# Shaping a minibinder for a corrinoid adenosyltransferase

The binder covers a surface of an Actinomycetota corrinoid adenosyltransferase where helices rich in charged side chains lie beside loops bearing aromatic and other nonpolar ones.

Target sequence: MTVNLTRIYTRLGDGGETHLGDMSRVAKTHPRIEAYGTVDELTAQVGLALTIDDLPQEYADWLRRVQNDLFDVGADISAPEDPERERLRVLPEQVTWLEERCDEVNATLQPLKSFVMPGGTRAAAQLHVCRTVCRRAERRAIAAGEELNPEVVRYLNRLSDLLFILSRGANRGEEPLWEPGKYR

Starting minibinder, 90 residues: MEEAREILEDYAAAFEAQVGLGSGPREFKTEVNVLKAVLEEIFEEFDLTEEEKEELREYLRDVLRGAVSYLVEERGTKYSELKEAVKGVI

Predicted structure:
């Protein structure tokens, strides 16, 4: 990956604050680094989903696009605004695309009578892993501050919707459901 | 009434935990619909007075109001994105 880190103060190693230009002093927990790292993790988890045999082909096509969009998201997080440069930024159209896919699949789903238990087919289970990592990425992006492109947060928020809906689609309406207190 | 309330409270607690982690608007709508379906099942399974039914409805309204407030105020979700999910309840 070719992310430009010169504008993010990071610290390598133990013990305190860091300055630009000393790699041993880069803070590992800077909010933008946490957000970027979680998006990177999400991208990898989507990659794992793409290897699963029972993932519907149409979903695989959509997730390849999502994986590419997630590199845009990571680049956006890592690149502060610079009035002298045109930065790659996540656009509202990328968010709208997610919403359209959500509505397309959601229209085929039946009402639920309880909360979904993450699981079912292998594809559905992995899509739930992607969903939970995506929600963590959103929390990290919010923590990175209001100066972040708001479409980054919106993208991650809507992607978590899509991953939830696709997990239901991958189960074809037979997802496991929570039964409160079943084993008490 | 005690058992009916406990069932709804269990589902409400799980719902609030999920919302606290940051439900997107479409997952939120699905979660709200689960709560509505649970309440309807409670009305079918228990011999409740109309007064008791209204108590449970008001409890659900309070749960949904809190969730909407949290998502709007703390997570930056627009009310317009949540409105359809809670239509007719709050």
């Amino acid at each position: 990956m070719t992310v430009n880190l010169t504008r993010i103060y990071t610290r390598l190693g133990d013990g305190g604050e860091t300055h630009l230009g000393d790699m041993s002093r880069v803070a590992k927990t800077h909010p933008r680094i946490e957000a970027y790292g979680t998006v990177d993790e999400l991208t990898a988890q989507v990659g794992l989903a793409l290897t699963i045999d029972d993932l519907p082909q149409e979903y695989a096509d959509w997730l390849r696009r999502v994986q590419n969009d997630l590199f845009d998201v990571g680049a956006d997080i890592s690149a502060p605004e610079d009035p002298e440069r045109e930065r790659l930024r996540v656009l509202p159209e990328q968010v709208t695309w997610l919403e359209e896919r959500c509505d397309e699949v959601n229209a085929t789903l039946q009402p639920l009578k309880s909360f979904v238990m993450p699981g079912g087919t292998r594809a559905a289970a992995q899509l739930h892993v992607c969903r939970t990592v995506c929600r963590r990425a959103e929390r990290r992006a919010i923590a990175a501050g209001e100066e972040l492109n708001p479409e980054v947060v919106r993208y991650l928020n809507r992607l978590s919707d899509l991953l939830f809906i696709l997990s239901r689609g991958a189960n074809r309406g037979e997802e496991p459901l929570w039964e409160p207190g079943k084993y008490r | 009434m005690e058992e009916a309330r406990e069932i709804l409270e269990d589902y409400a607690a799980a719902f609030e935990a999920q919302v606290g982690l940051g439900s997107g608007p479409r997952e939120f709508k699905t979660e709200v619909n689960v709560l509505k379906a649970v309440l309807e099942e409670i009305f079918e399974e228990f011999d409740l007075t109309e007064e008791e039914k209204e108590e449970l409805r008001e409890y659900l309204r309070d749960v949904l109001r809190g969730a909407v407030s949290y998502l709007v105020e703390e997570r930056g979700t627009k009310y317009s994105e949540l409105k359809e999910a809670v239509k007719g309840v709050i």

Every structure and every gain or loss in binding described here is computed from a model of the interface, not measured. Each trial edits the template, meaning the best design so far, and its edits are carried forward only if they improve on it.

## 1. What does R75V do in the binder's third helix?

Predicted affinity falls, so the starting design remains the template. Binder Arg75 forms a salt bridge with target Glu138, whereas valine only grazes the target. The backbone hydrogen bond from binder Gly22 to target Arg135 also goes. The contacts do not settle whether these losses matter or valine simply fits poorly here.

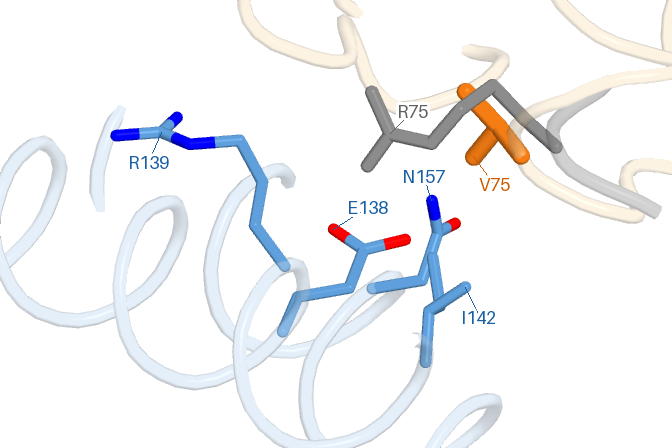
R75V beside target Glu138, Arg139, Ile142 and Asn157, with the old side chain gray, the new one orange and target residues blue. These views use one predicted model apiece and draw its polar contacts as dashes; the discussion ignores those that don't recur across predictions.

## 2. How do Y11N and E81V fare together?

The pair is expected to reduce affinity. In the binder's first helix, Tyr11 hydrogen-bonds to target Ser114 and lies against Phe115, Trp178 and Pro180; asparagine keeps only Phe115. In the fourth helix, valine gives up Glu81's salt bridge to target Arg158. Binder Arg26 also loses its bridge to target Asp161. Either edit could be responsible.

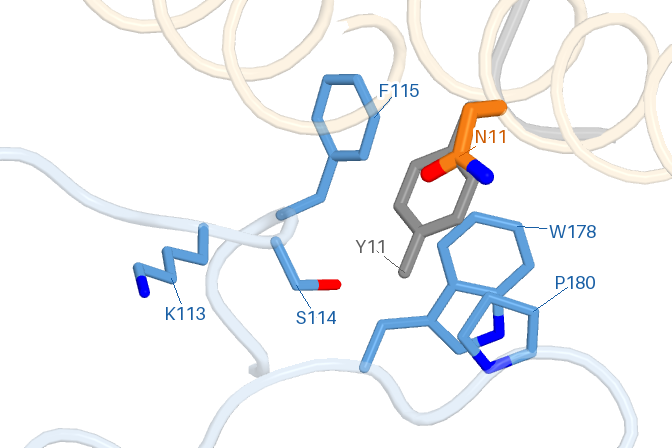
Y11N among target Ser114, Phe115, Trp178 and Pro180.

## 3. What happens with Y11Q and P25E?

Predicted affinity falls sharply. The edits remove the binder's Tyr11 ring from the target loops and replace Pro25, which rests on target Arg158 at the start of the second helix. The variant cannot be placed reliably on the target, so its contacts are unknown. Losing aromatic packing and losing proline's rigidity are both plausible causes.

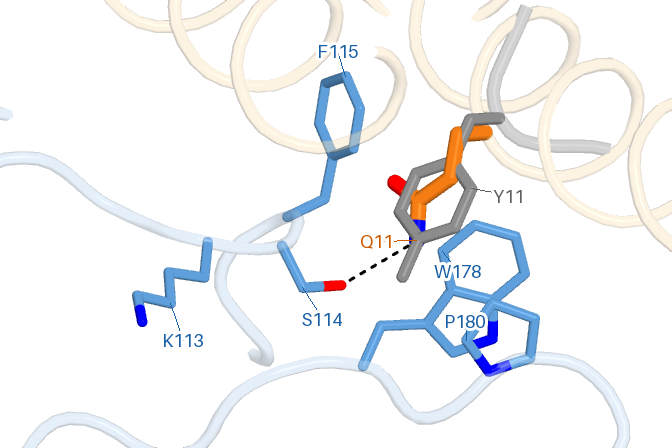
Y11Q with target Ser114, Phe115, Trp178 and Pro180.

## 4. What comes of R26Y and E27Q in the second helix?

Predicted affinity rises, and both edits enter the template. Binder Arg26 forms salt bridges with target Asp103 and Asp161 but sits near the positive Arg158. Tyrosine instead lies against Arg158 and hydrogen-bonds to target Asp103 and the backbone of Glu99.

Binder Gln27 trades glutamate's bridges to target Arg131 and Arg135 for a hydrogen bond to Arg135, removing a negative charge beside Asp161. Neutral polar groups may suit this patch of mixed charges, though this trial alone cannot separate the edits.

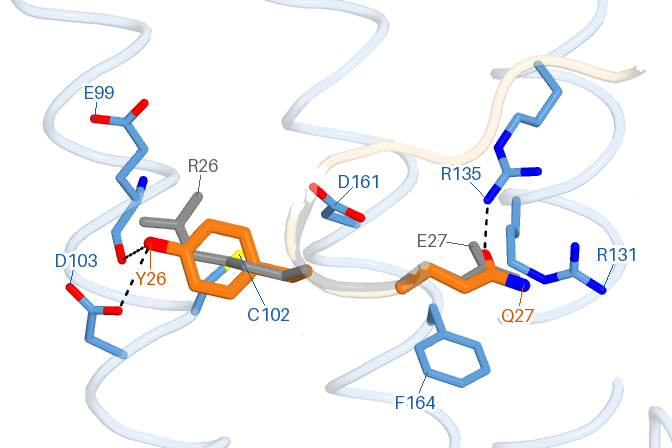
R26Y and E27Q amid target Glu99, Asp103, Arg131, Arg135 and Asp161.

## 5. How does Y26S compare with the new template?

It is far inferior by the score, and Tyr26 stays. Serine hydrogen-bonds to target Asp161 and still meets Ile165, but loses the contacts with Glu99, Cys102, Asp103 and Arg158. The position appears to need a side chain long enough to span these target helices.

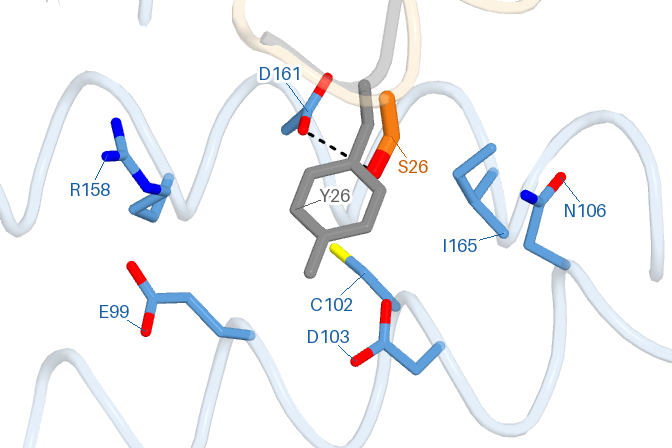
Y26S with target Glu99, Cys102, Asp103, Asp161 and Ile165.

## 6. What is the effect of P25R?

Predicted affinity is about unchanged, so proline stays. Arginine at the start of the binder's second helix keeps the contact with target Arg158 and adds a salt bridge to Glu99. It also brings its own positive charge close to Arg158, and that repulsion may cancel the gain.

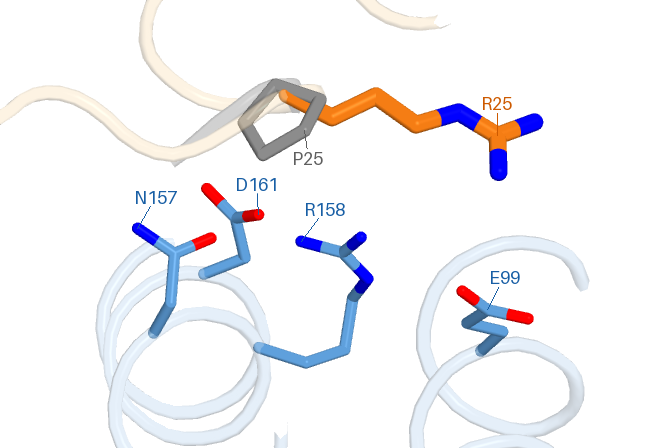
P25R near target Glu99, Arg158 and Asp161.

## 7. Where do G24R and E81Q lead?

They are expected to reduce affinity greatly. Gly24, in the loop between the binder's first two helices, only brushes the target. Arginine there presses against the similarly charged target Arg135, while binder Gln27 loses its hydrogen bond to that residue and binder Arg75 its bridge to target Glu138. Binder Gln81 also lacks the bridge to target Arg158. Crowding, repulsion and lost charge pairing may all contribute.

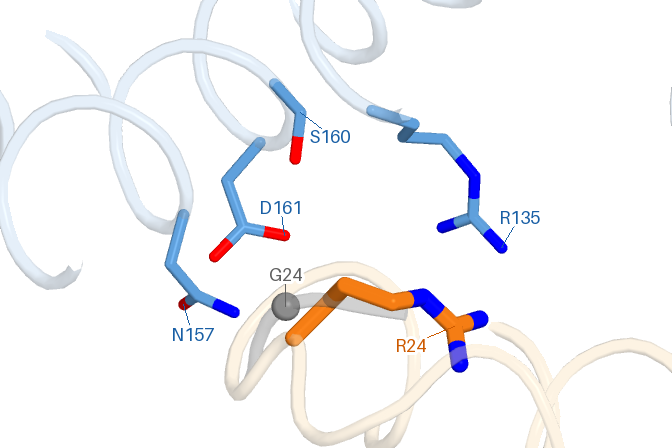
G24R beside target Arg135, Asn157, Ser160 and Asp161.

## 8. What do L35V and R75G change?

Predicted affinity hardly moves, and neither edit is kept. In the binder's second helix, valine meets target Phe115 as Leu35 does. Glycine gives up Arg75's contacts with target Glu138 and Ile142, and binder Tyr11 loses its hydrogen bond to target Ser114. Unless Val35 compensates, the Arg75 salt bridge seems to be worth little.

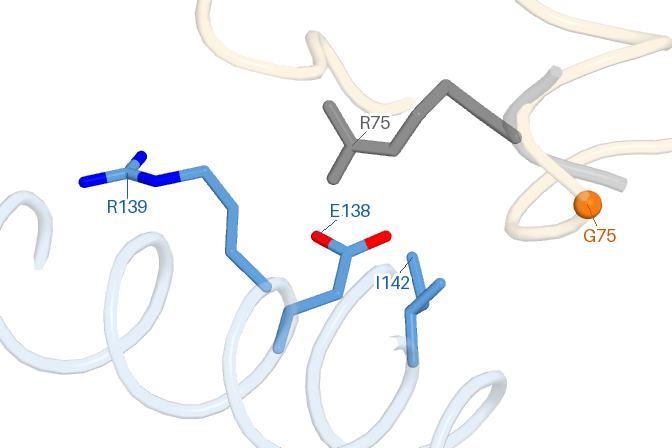
R75G opposite target Glu138, Arg139 and Ile142.

## 9. What does T77Y do in the loop after the third helix?

It is about level with the template by the score and is set aside. Binder Thr77 has no lasting contact with the target, while tyrosine reaches far enough to hydrogen-bond to target Asn157. Such a bond may bring little, since both partners could otherwise bond to water.

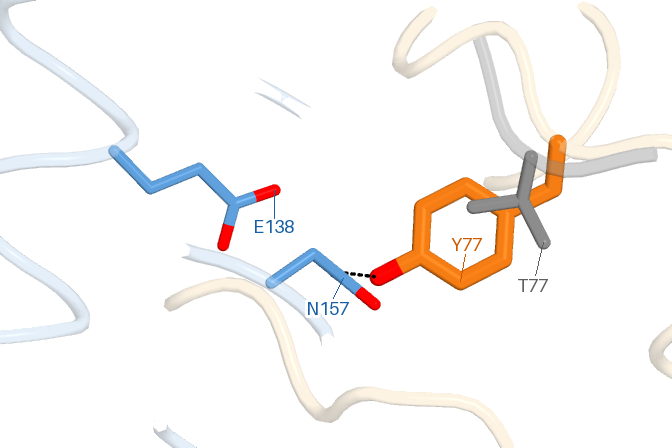
T77Y with target Glu138 and Asn157.

## 10. What happens when Q27E restores the original glutamate?

Predicted affinity stays much the same, and the template keeps Gln27. Glutamate regains the salt bridges to target Arg131 and Arg135, perhaps offset by its renewed closeness to the negative Asp161. Because this variant differs from the start only by R26Y, it points to the tyrosine as the source of the gain in trial 4.

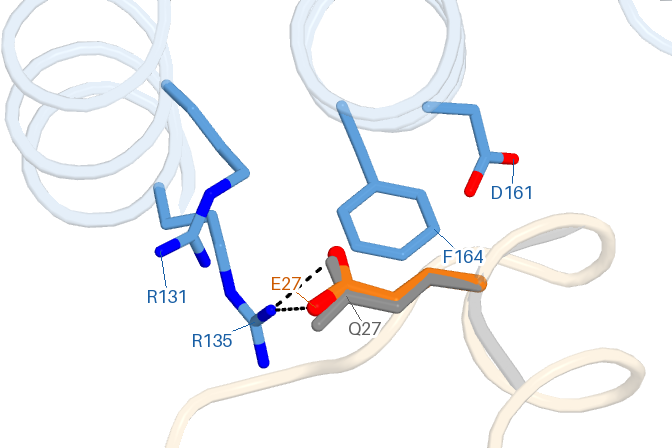
Q27E among target Arg131, Arg135, Asp161 and Phe164.

## 11. How does Q18E fare in the first helix?

No real change in affinity is expected, so the edit is dropped. In the template, binder Gln18 only skims target Arg131 and Arg135, whereas glutamate forms salt bridges with both. The cost of drawing charged groups out of water may use up what the pairing provides.

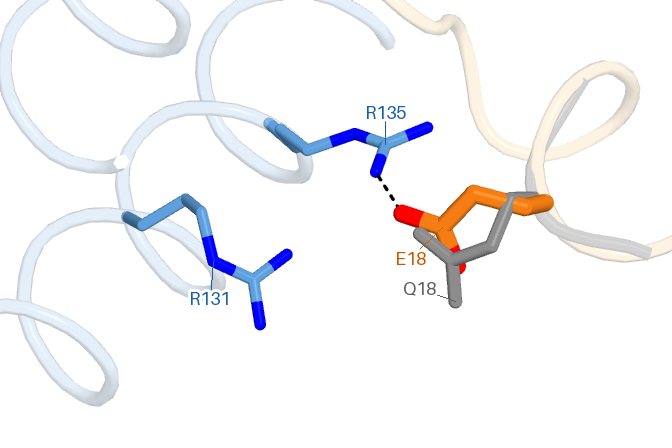
Q18E facing target Arg131 and Arg135.

## 12. What follows from D10S and G24Y?

The pair is inferior by the score. Position 10, in the binder's first helix, stays at the fringe of target Trp178 and Pro180. In the loop, Tyr24 meets target Arg135, Asn157 and Ser160 and hydrogen-bonds to Glu138. However, binder Leu21 loses its backbone hydrogen bond to target Arg139, and binder Arg75 its bridge to Glu138. The ring may be displacing its neighbours, although D10S could share the blame.

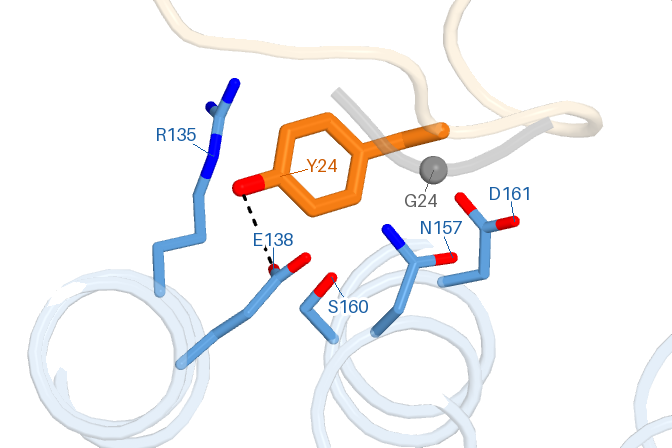
G24Y with target Arg135, Glu138, Asn157 and Ser160.

## 13. What does R75F do in the third helix?

It is expected to enhance affinity and joins the template. Phenylalanine gives up the salt bridge to target Glu138 and lies against Glu138, Arg139 and Ile142. Even charged side chains have nonpolar stems, and together with isoleucine these can offer a ring a place to rest. That broader packing, which neither valine nor glycine supplies, probably explains the gain.

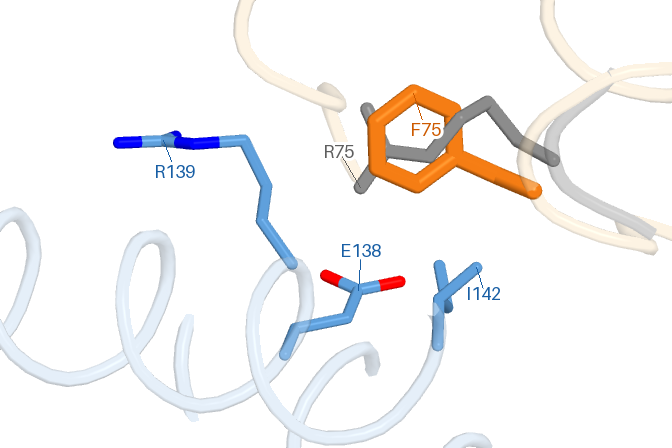
R75F beside target Glu138, Arg139 and Ile142.

## 14. How do G24A and E81I affect the design?

Predicted affinity falls. Alanine in the binder's loop gains contact with target Asn157 and Asp161, but isoleucine forfeits Glu81's salt bridges, here to target Arg154 and Arg158. Some hydrogen bonds appear nearby, while binder Tyr26 loses its bond to target Glu99 and binder Phe75 its contact with Glu138. Either a shifted loop or the missing charge could account for the result.

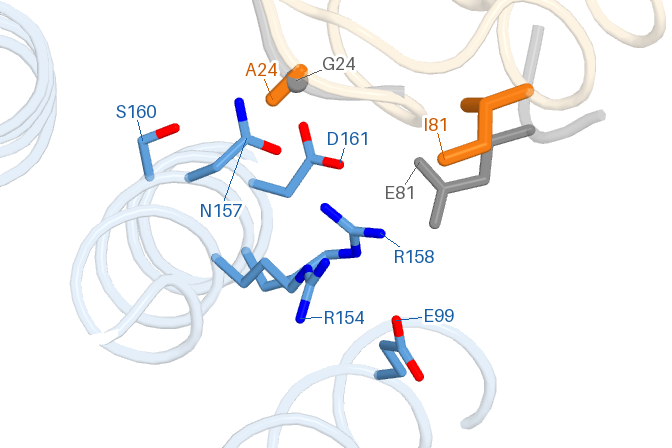
G24A and E81I with target Arg154, Asn157, Arg158 and Asp161.

## 15. What is the result of D10V and T30Y?

The variant roughly ties with the template by the score and is not kept. Valine settles against target Trp178 and Pro180, where binder Asp10 has little contact. In the second helix, Tyr30 retains threonine's contact with target Phe164, adds Leu112 and Phe115, and hydrogen-bonds to the Val116 backbone. Binder Phe15 and Leu35 meanwhile lose target Phe115, so the new packing may merely replace the old.

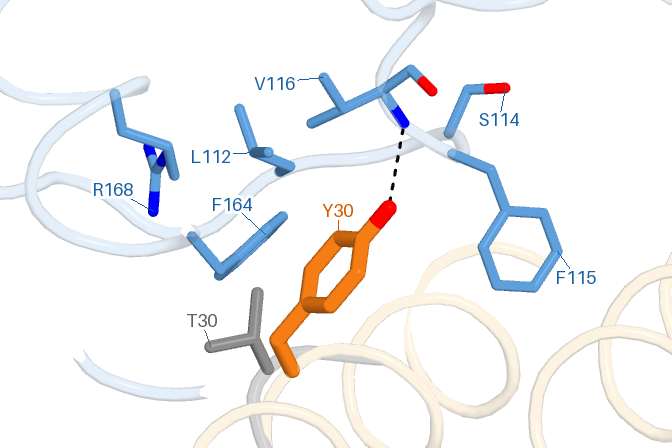
T30Y among target Leu112, Phe115, Val116 and Phe164.

## 16. What do the loop edits S23M and T77L bring?

Predicted affinity rises, and both pass into the template. Where binder Ser23 only brushes the target, Met23 makes a backbone hydrogen bond to target Asn157. Binder Leu77 comes lightly against target Asn157 and Arg158, while binder Tyr26 loses contact with Arg158. These small shifts do not clearly explain the gain, and neither edit can be credited alone.

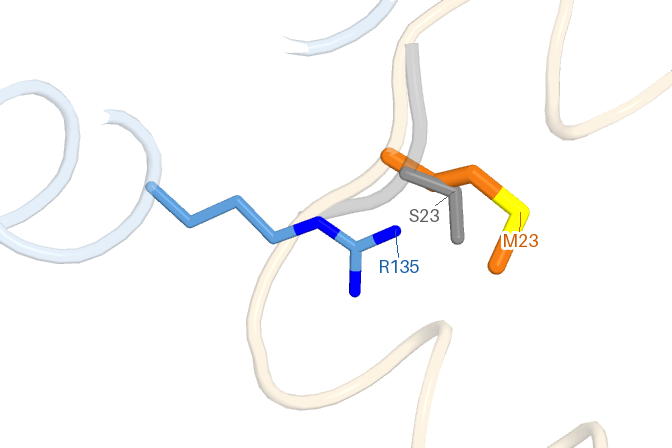
S23M near target Arg135.

## 17. How do F15Q and E81M turn out?

They are expected to reduce affinity, and the template stands. In the binder's first helix, glutamine still touches target Phe115, though without the aromatic ring of Phe15. Methionine cannot reproduce Glu81's salt bridge to target Arg158. Every variant lacking binder Glu81 is inferior by the score, which suggests that its charge matters, but each also carries a second edit.

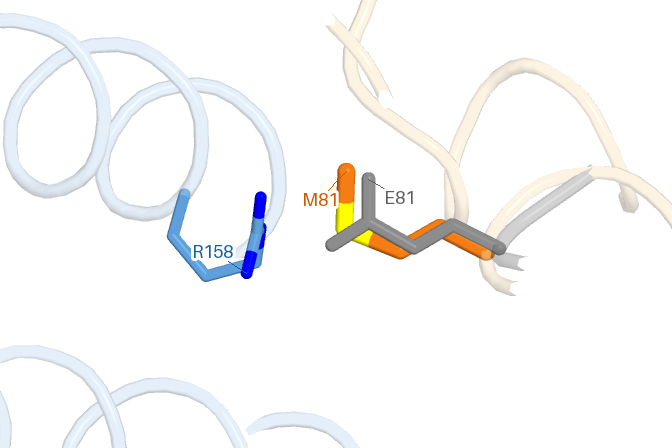
E81M beside target Arg158.

## What does this target want from a binder?

The best design is the one from trial 16, carrying S23M, R26Y, E27Q, R75F and T77L. Its predicted affinity is far above that of the start, and its interface is modelled with confidence.

Final sequence: MEEAREILEDYAAAFEAQVGLGMGPYQFKTEVNVLKAVLEEIFEEFDLTEEEKEELREYLRDVLRGAVSYLVEEFGLKYSELKEAVKGVI

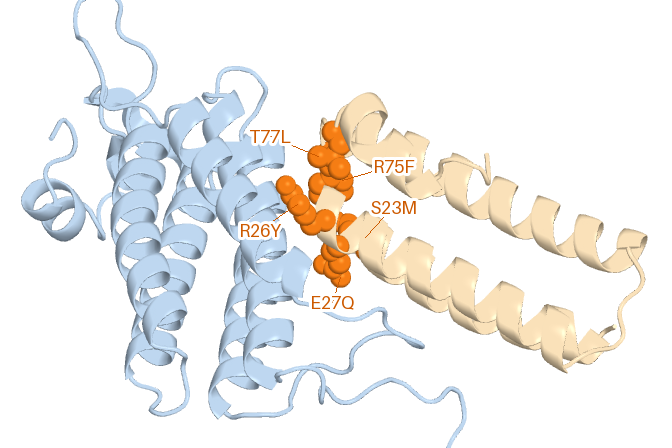
The whole final complex, with the target pale blue, the binder pale orange and the side chains that differ from the start as orange spheres.

The predictions most clearly favor aromatic side chains against the target's charged helices. Binder position 26 does best with tyrosine, which spans target Cys102 and Ile165 and hydrogen-bonds to Glu99 and Asp103. Position 75 does best with phenylalanine, lying across target Glu138, Arg139 and Ile142.

On the weaker evidence of paired edits, they favor binder Tyr11 and Phe15 against the target's Phe115 loop, glycine at 24, glutamate at 81 opposite target Arg158, and Met23 together with Leu77. Binder position 27 accepts either glutamine or glutamate.

The predictions argue against a short side chain at binder position 26 or valine at 75 and, more tentatively, against amides at 11, added bulk at 24 or a neutral residue at 81. Extra salt bridges from positions 18, 25 or 27 bring no clear predicted gain. Despite its many charges, this surface appears to favor well-placed rings that leave the neighbouring contacts intact.